# Designing a minibinder against an Odoribacter cupin

The target is the Cupin 2 conserved barrel domain protein from Odoribacter.

Target sequence: MKPENIFAQIAEAGEEEQFDLLFKSPNCRIDRIVSSGHSSPKGFWYDQENDEFILLIQGEATLEFEDRKVTLKKGDYLHIPKNCKHRLDSTSIEPVCVWLCVFDIE

Starting binder: DEEDKFIIRFFKSQFKRQFARNEEDIEKLFRKGDKFLEQLYEIYGNEGLAEKLEKIAIEILEKYLEKLKNQ

Computed backbone of the complex, before any changes:
Amino acid sequence: MKPENIFAQIAEAGEEEQFDLLFKSPNCRIDRIVSSGHSSPKGFWYDQENDEFILLIQGEATLEFEDRKVTLKKGDYLHIPKNCKHRLDSTSIEPVCVWLCVFDIE
Amino acid sequence: DEEDKFIIRFFKSQFKRQFARNEEDIEKLFRKGDKFLEQLYEIYGNEGLAEKLEKIAIEILEKYLEKLKNQ
Repeated sequence: MKPENIFAQIAEAGEEEQFDLLFKSPNCRIDRIVSSGHSSPKGFWYDQENDEFILLIQGEATLEFEDRKVTLKKGDYLHIPKNCKHRLDSTSIEPVCVWLCVFDIE
Repeated sequence: DEEDKFIIRFFKSQFKRQFARNEEDIEKLFRKGDKFLEQLYEIYGNEGLAEKLEKIAIEILEKYLEKLKNQ
């Protein structure tokens, strides 16, 4: 087995976020997400049936919940419970945001 | 227009993520797909944008199913 690097193969910021599978098992999925100035469209809320653990490895970002906004800096992590509505309010462009996302699979 | 293009690209990315996360369970994929389409119509109503996004979701689903057949 060979180590991989979470900063490898980061494309120049495109119109879409990068989304890469890092690890999958019957009960767990881990993704890398790369964001650069991306945000959720007006009116859109994520409302997921799975618990999600997010870690911001690089960059700065703001998430919006129904009752508050939360700013994340490099190294911050957050558990988003299932069915907790949230949206991506803002993400830094320089440096780009690099996220590690862990999902509970049902 | 410019906002519509952004919305289309955003949801196209979300459809791809949803399909990748549920590729092991076809029945669950269809169930979650139905819920996702319901949300699209709740957000955008009967405007042409919701219908356009639904067509894109179906196209992506068809490509995903074709990939499974070739494995």

All structures and changes in binding described here are computational predictions, not experimental observations.

## The second helix

In step 1, changing the binder's lysine 35 to arginine and tyrosine 44 to glutamate is likely a setback. Lys35 forms a salt bridge with target Glu49, while Tyr44 grazes target Pro41. The variant cannot be placed reliably on the target. Arginine keeps the positive charge, so an added carboxylate near an acidic surface may be the greater liability. The starting design remains the incumbent, the best design so far.

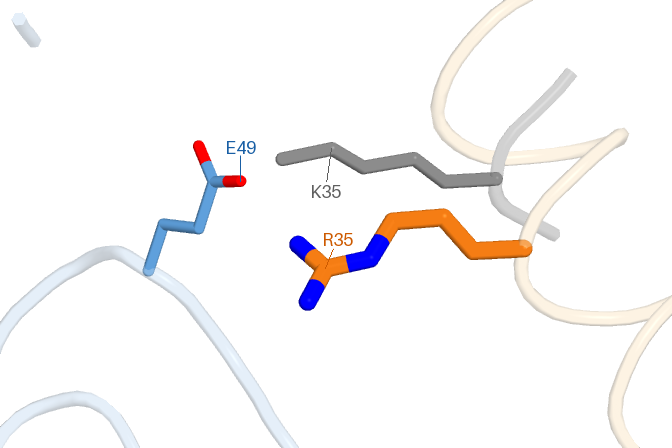
Lysine 35 to arginine, overlaid on the incumbent's pose near target Glu49, with the old side chain gray, the new one orange and target residues blue. In every panel, a dashed line is a polar contact in that particular model; the discussion ignores those that don't recur across predictions.

## The arginines facing the target's strands

The predicted verdict on step 2, arginine 21 to leucine with glutamate 24 to tyrosine, is greatly reduced binding. Binder Arg21 lies against target Phe19, Arg29 and Phe103 and pairs with Asp31, while binder Glu24 pairs with target Lys24. No dependable pose emerges, perhaps because neither neutral replacement can form a salt bridge.

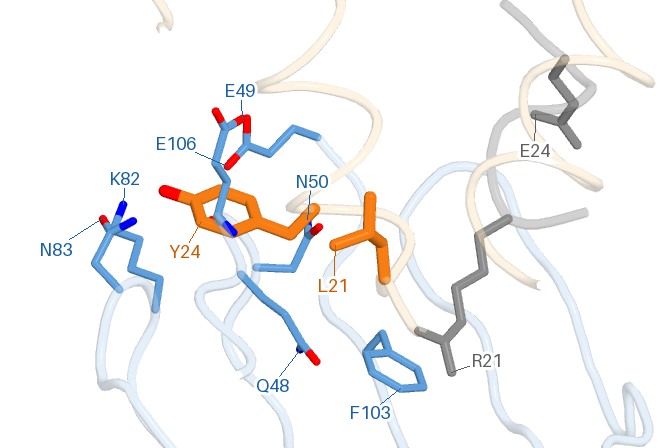
Arginine 21 to leucine and glutamate 24 to tyrosine, overlaid on the incumbent's pose, with target residues including Glu49, Asn50 and Phe103.

Compared with the incumbent, arginine 17 to methionine with arginine 21 to glutamine produces looser predicted binding in step 3. Binder Arg17 pairs with target Glu17 and rests on target Phe19. Both replacements keep some length but give up the charge that probably suits these acidic partners. Their own contacts are uncertain.

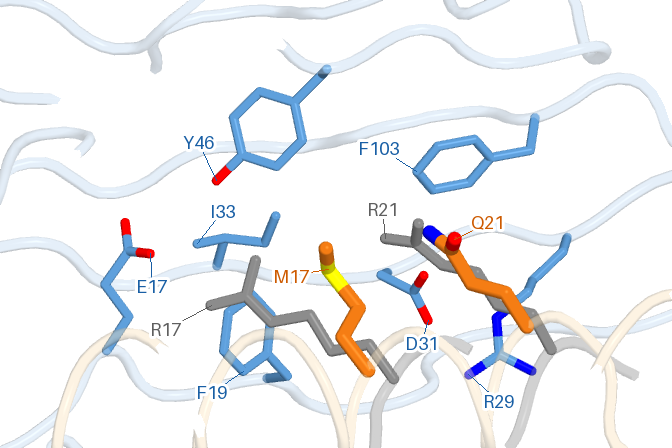
Arginine 17 to methionine and arginine 21 to glutamine, with target residues including Glu17, Phe19 and Asp31.

Step 4 models arginine 17 to histidine with tyrosine 44 to phenylalanine, and the pair appears to impair binding severely. Histidine is shorter than arginine and mostly neutral, making it a doubtful partner for target Glu17. Phenylalanine removes only a hydroxyl, but its share of the loss cannot be separated, and the variant has no trustworthy pose.

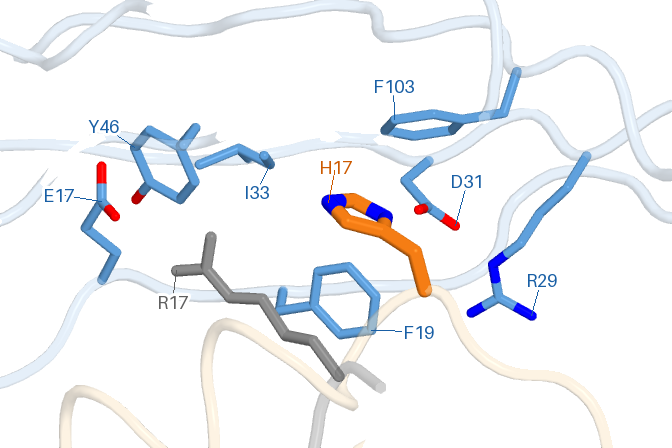
Arginine 17 to histidine, overlaid on the incumbent's pose near target Glu17, Phe19 and Tyr46.

Step 5, arginine 17 to phenylalanine with arginine 21 to alanine, is likely a setback. A ring could in principle lie against target Phe19, but neither new residue can form a salt bridge with target Glu17 or Asp31, and alanine offers little packing surface. The binder's placement is unresolved.

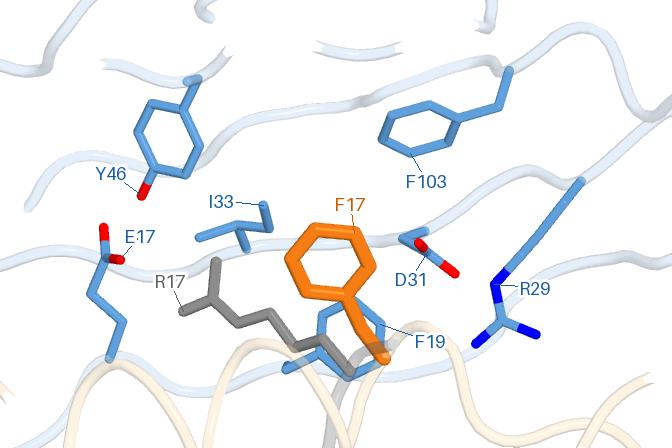
Arginine 17 to phenylalanine, superimposed on the incumbent beside target Glu17, Phe19 and Tyr46.

## The first helix and the target's loops

The computed verdict on step 6, arginine 9 to proline with glycine 33 to alanine, is improved binding. Binder Pro9 still touches target Glu15 but lacks the arginine's salt bridge, and position 33 has no lasting contact before or after. Elsewhere, binder Phe6 gains contact with target Ser39, and binder Ala20 loses its backbone hydrogen bond to target Arg29.

These contacts do not explain the gain. Alanine may steady the second helix, whereas proline usually strains a helix. Both substitutions are carried forward.

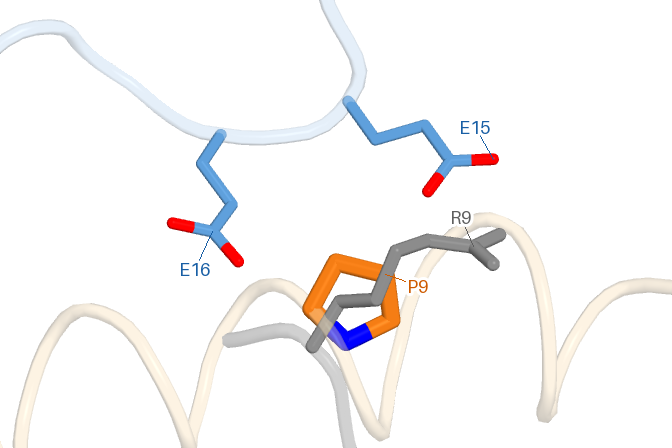
Arginine 9 to proline, beside target Glu15 and Glu16.

Against this new incumbent, glutamine 14 to leucine with phenylalanine 19 to leucine produces tighter predicted binding in step 7. Binder Gln14 touches and hydrogen-bonds to target Tyr46. Leu14 gives up that bond but meets both Phe44 and Tyr46 of the target, suggesting that this aromatic patch suits a nonpolar partner. Binder position 19 makes no steady contact in either form.

Elsewhere, binder Lys12 reaches target Glu16, and binder Ala20 meets target Phe19 and regains its bond to Arg29. Binder Phe11, Glu24 and Arg31 lose contacts. Both leucines join the incumbent.

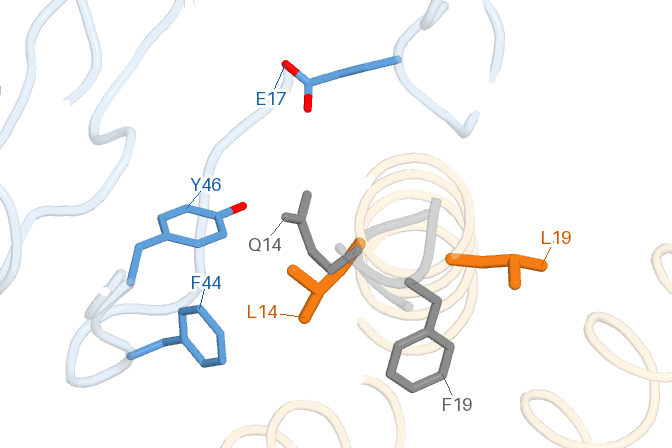
Glutamine 14 to leucine and phenylalanine 19 to leucine, with target Glu17, Phe44 and Tyr46.

What is modeled in step 8 is phenylalanine 6 to leucine with phenylalanine 10 to leucine, and it appears to weaken binding greatly. Binder Phe6 covers target Ser39 and Pro41, and binder Phe10 covers target Ser40, Pro41 and Phe44. The leucine variant finds no convincing pose, which suggests that this loop needs broad, flat rings and that hydrophobicity alone is insufficient.

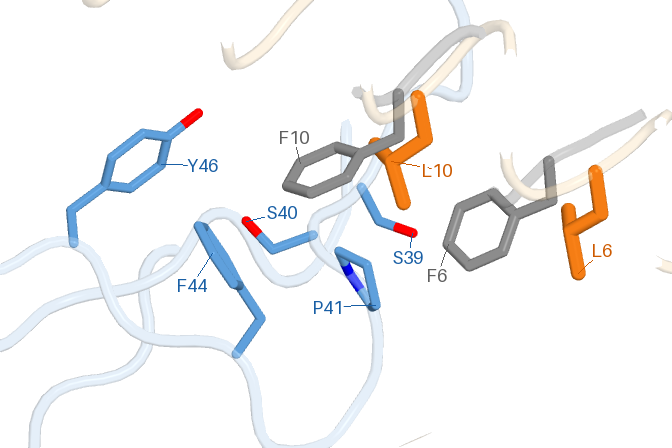
Phenylalanines 6 and 10 to leucine, with target Ser39, Ser40, Pro41, Phe44 and Tyr46.

## Around the target's aromatic residues

Step 9, alanine 20 to phenylalanine with arginine 21 to glutamine, is likely a major setback. Binder Phe20 keeps neither of the alanine's contacts with target Phe19 and Arg29. Binder Gln21 merely brushes target Arg29, without the arginine's aromatic packing or its bridge to Asp31. The salt bridges of binder Arg17 and Glu23 also disappear, so added bulk and lost charge may together dislodge this end of the helix.

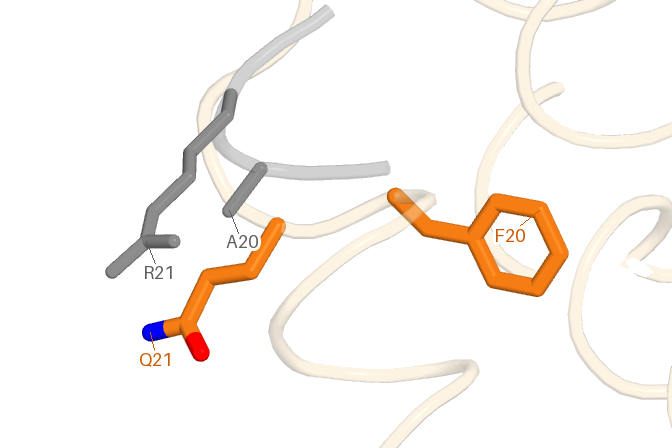
Alanine 20 to phenylalanine and arginine 21 to glutamine, with the incumbent overlaid on the variant's pose.

The predicted verdict on step 10, phenylalanine 36 to leucine with tyrosine 44 to methionine, is reduced binding. Either side chain at binder position 36 contacts target Phe44. In the incumbent, Tyr44 now rests on target Pro41, and methionine loses that contact. Binder Ile7 reaches the same proline, apparently without compensating.

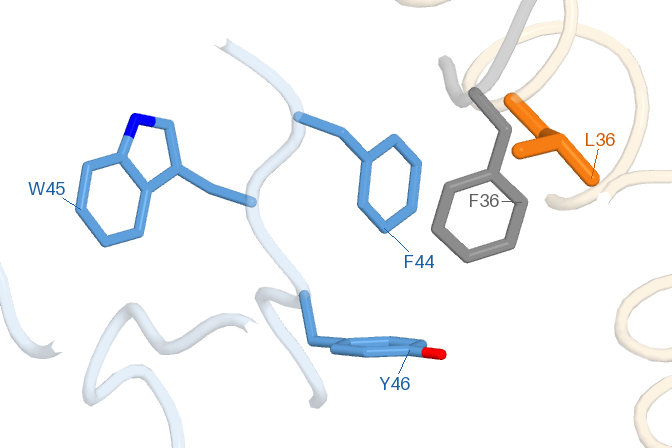
Phenylalanine 36 to leucine, beside target Phe44, Trp45 and Tyr46.

Relative to the incumbent, phenylalanine 10 to glycine with lysine 16 to arginine produces much looser predicted binding in step 11. No reliable pose is found. Arginine could preserve the salt bridge from binder Lys16 to target Glu16, so glycine is the likelier cause: it removes the ring covering target Pro41 and Phe44 and tends to destabilize helices.

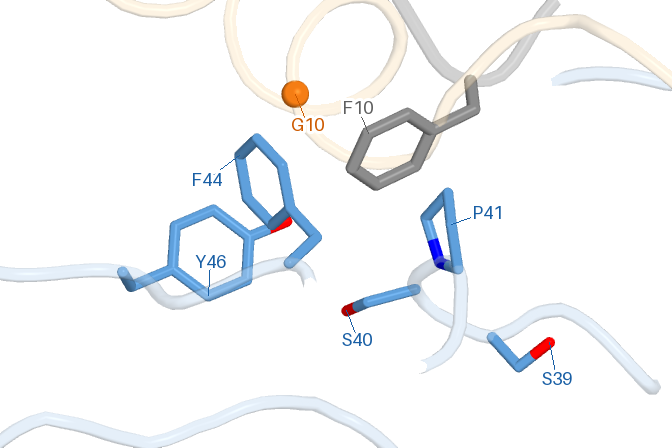
Phenylalanine 10 to glycine, overlaid on the incumbent's pose near target Ser40, Pro41 and Phe44.

## The loops bearing target Glu16 and Pro41

Step 12 models lysine 12 to arginine with phenylalanine 36 to asparagine, and the pair appears to enhance binding. Binder Lys12 only leans on target Glu16, whereas Arg12 adds a salt bridge, plausibly because its guanidinium group reaches the carboxylate more easily. Binder Asn36, though smaller and polar, maintains contact with target Phe44. Either substitution may contribute, and both enter the incumbent.

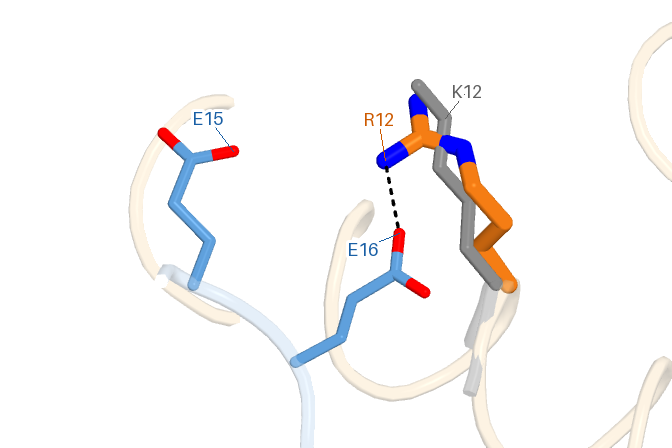
Lysine 12 to arginine, beside target Glu15 and Glu16.

Step 13, phenylalanine 10 to methionine with lysine 28 to arginine, is likely a large setback. The incumbent's Phe10 spans target Ser40, Pro41, Phe44 and Tyr46, but methionine reaches only Pro41 and Phe44. The salt bridge from binder Lys28 to target Glu49 dwindles to a glancing contact with arginine. Binder Arg21 also loses packing, so the cost may be spread across the interface.

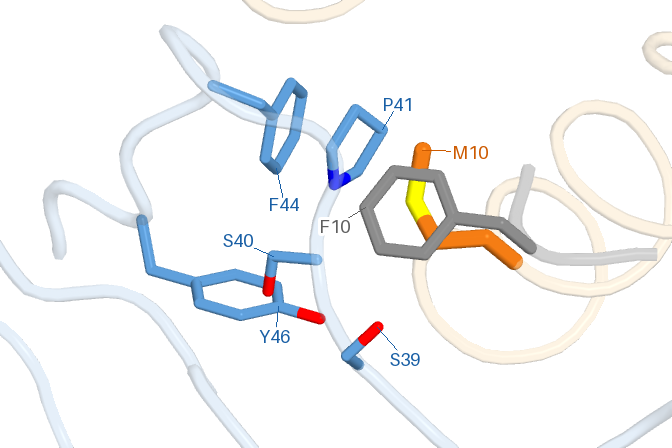
Phenylalanine 10 to methionine, with target Ser39, Ser40, Pro41, Phe44 and Tyr46.

The computed verdict on step 14, phenylalanine 6 to leucine with arginine 12 to lysine, is reduced binding. Binder Leu6 loses the ring's hold on target Ser39 and Pro41, and binder Lys12 scarcely reaches target Glu16, forming no salt bridge. Both losses fit steps 8 and 12, though neither is isolated here.

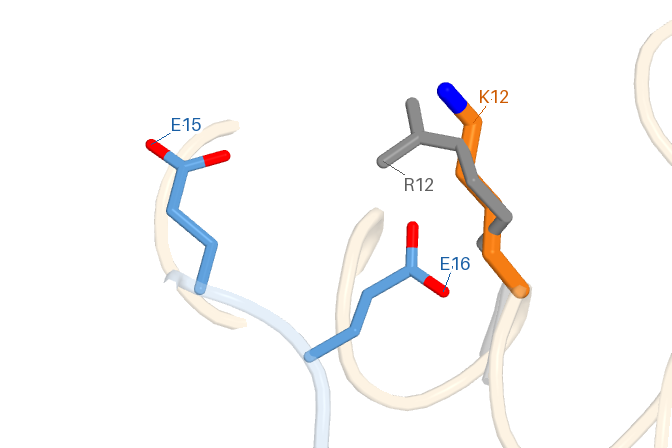
Arginine 12 to lysine, beside target Glu15 and Glu16.

## The strand surface around target Asp31

Compared with the incumbent, proline 9 to tyrosine with arginine 21 to isoleucine produces far looser predicted binding in step 15. Binder Pro9 touches target Glu15, and binder Arg21 now bridges target Asp31 and Glu52, which probably offsets the like charge of nearby target Arg29. Short, branched isoleucine can make neither bridge. With the variant's placement uncertain, the tyrosine's effect is unknown.

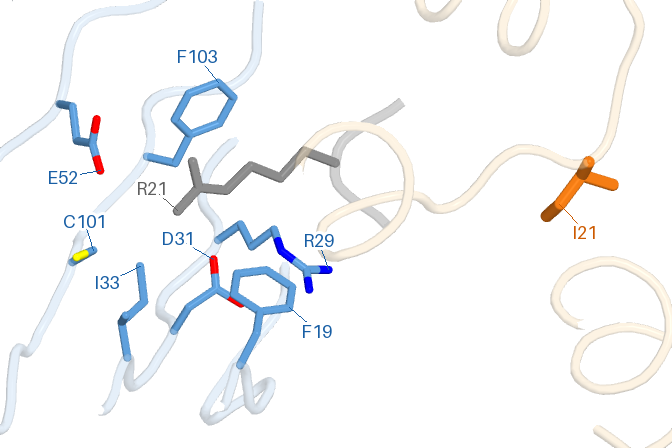
Arginine 21 to isoleucine, overlaid on the incumbent's pose among target Phe19, Arg29, Asp31, Glu52 and Phe103.

What is modeled in step 16 is arginine 17 to valine with arginine 21 to histidine, and it appears to impair binding sharply. The incumbent's Arg17 hydrogen-bonds to target Tyr46 as well as engaging target Glu17 and Phe19. Valine has no polar group, and histidine probably lacks the reach and charge for target Asp31 and Glu52. No credible pose results.

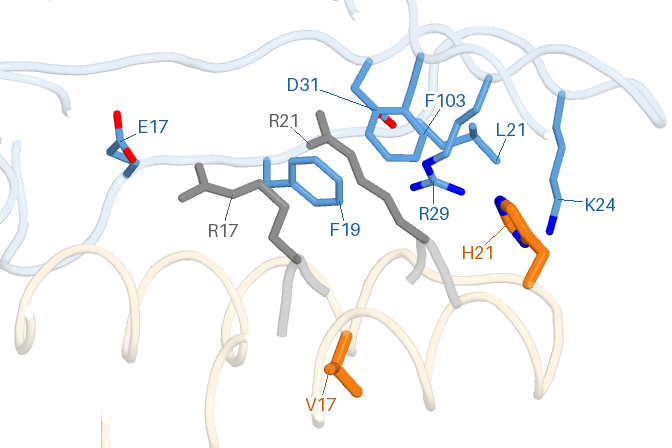
Arginine 17 to valine and arginine 21 to histidine, superimposed on the incumbent near target Glu17, Phe19, Arg29 and Asp31.

## The interface as a whole

The best design is the incumbent from step 12, which is predicted to bind far better than the start. It carries Pro9, Arg12, Leu14, Leu19, Ala33 and Asn36.

Final binder: DEEDKFIIPFFRSLFKRQLARNEEDIEKLFRKADKNLEQLYEIYGNEGLAEKLEKIAIEILEKYLEKLKNQ

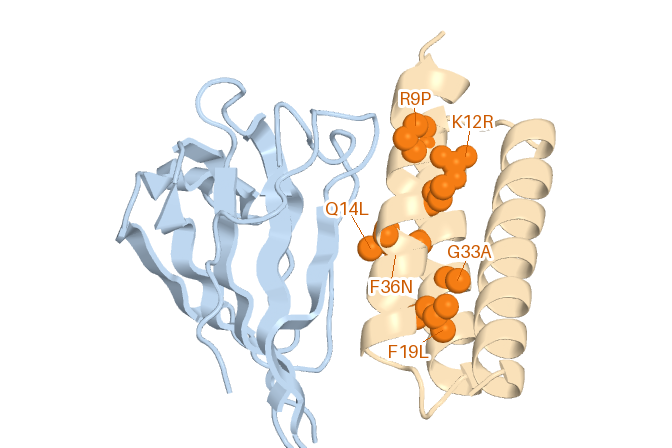
The final complex, with the target pale blue, the binder pale orange and the side chains that differ from the start as orange spheres.

Because the substitutions come in pairs, the needs of individual positions are inferences. The predictions favor a first helix that offers two kinds of chemistry. Against the target loop from Ser39 to Tyr46, they favor aromatic rings at binder positions 6 and 10 and a nonpolar leucine at 14. The second helix supports these with Asn36, Gln39, Leu40 and Ile43 around target Phe44, and with its own Tyr44 on target Pro41.

Against the target's acidic residues, the predictions favor long, positive side chains: binder Arg12 and Lys16 for target Glu16, binder Arg17 for target Glu17, and binder Arg21 for target Asp31 and Glu52. The last two arginines also lie against target Phe19, as does the small binder Ala20. Outside this helix, binder Glu23 and Lys28 pair with target Lys24 and Glu49.

The predictions argue against replacing the rings at binder positions 6 and 10, shortening or neutralizing the arginines at 17 and 21, and, more tentatively, enlarging position 20 or replacing the binder's Tyr44.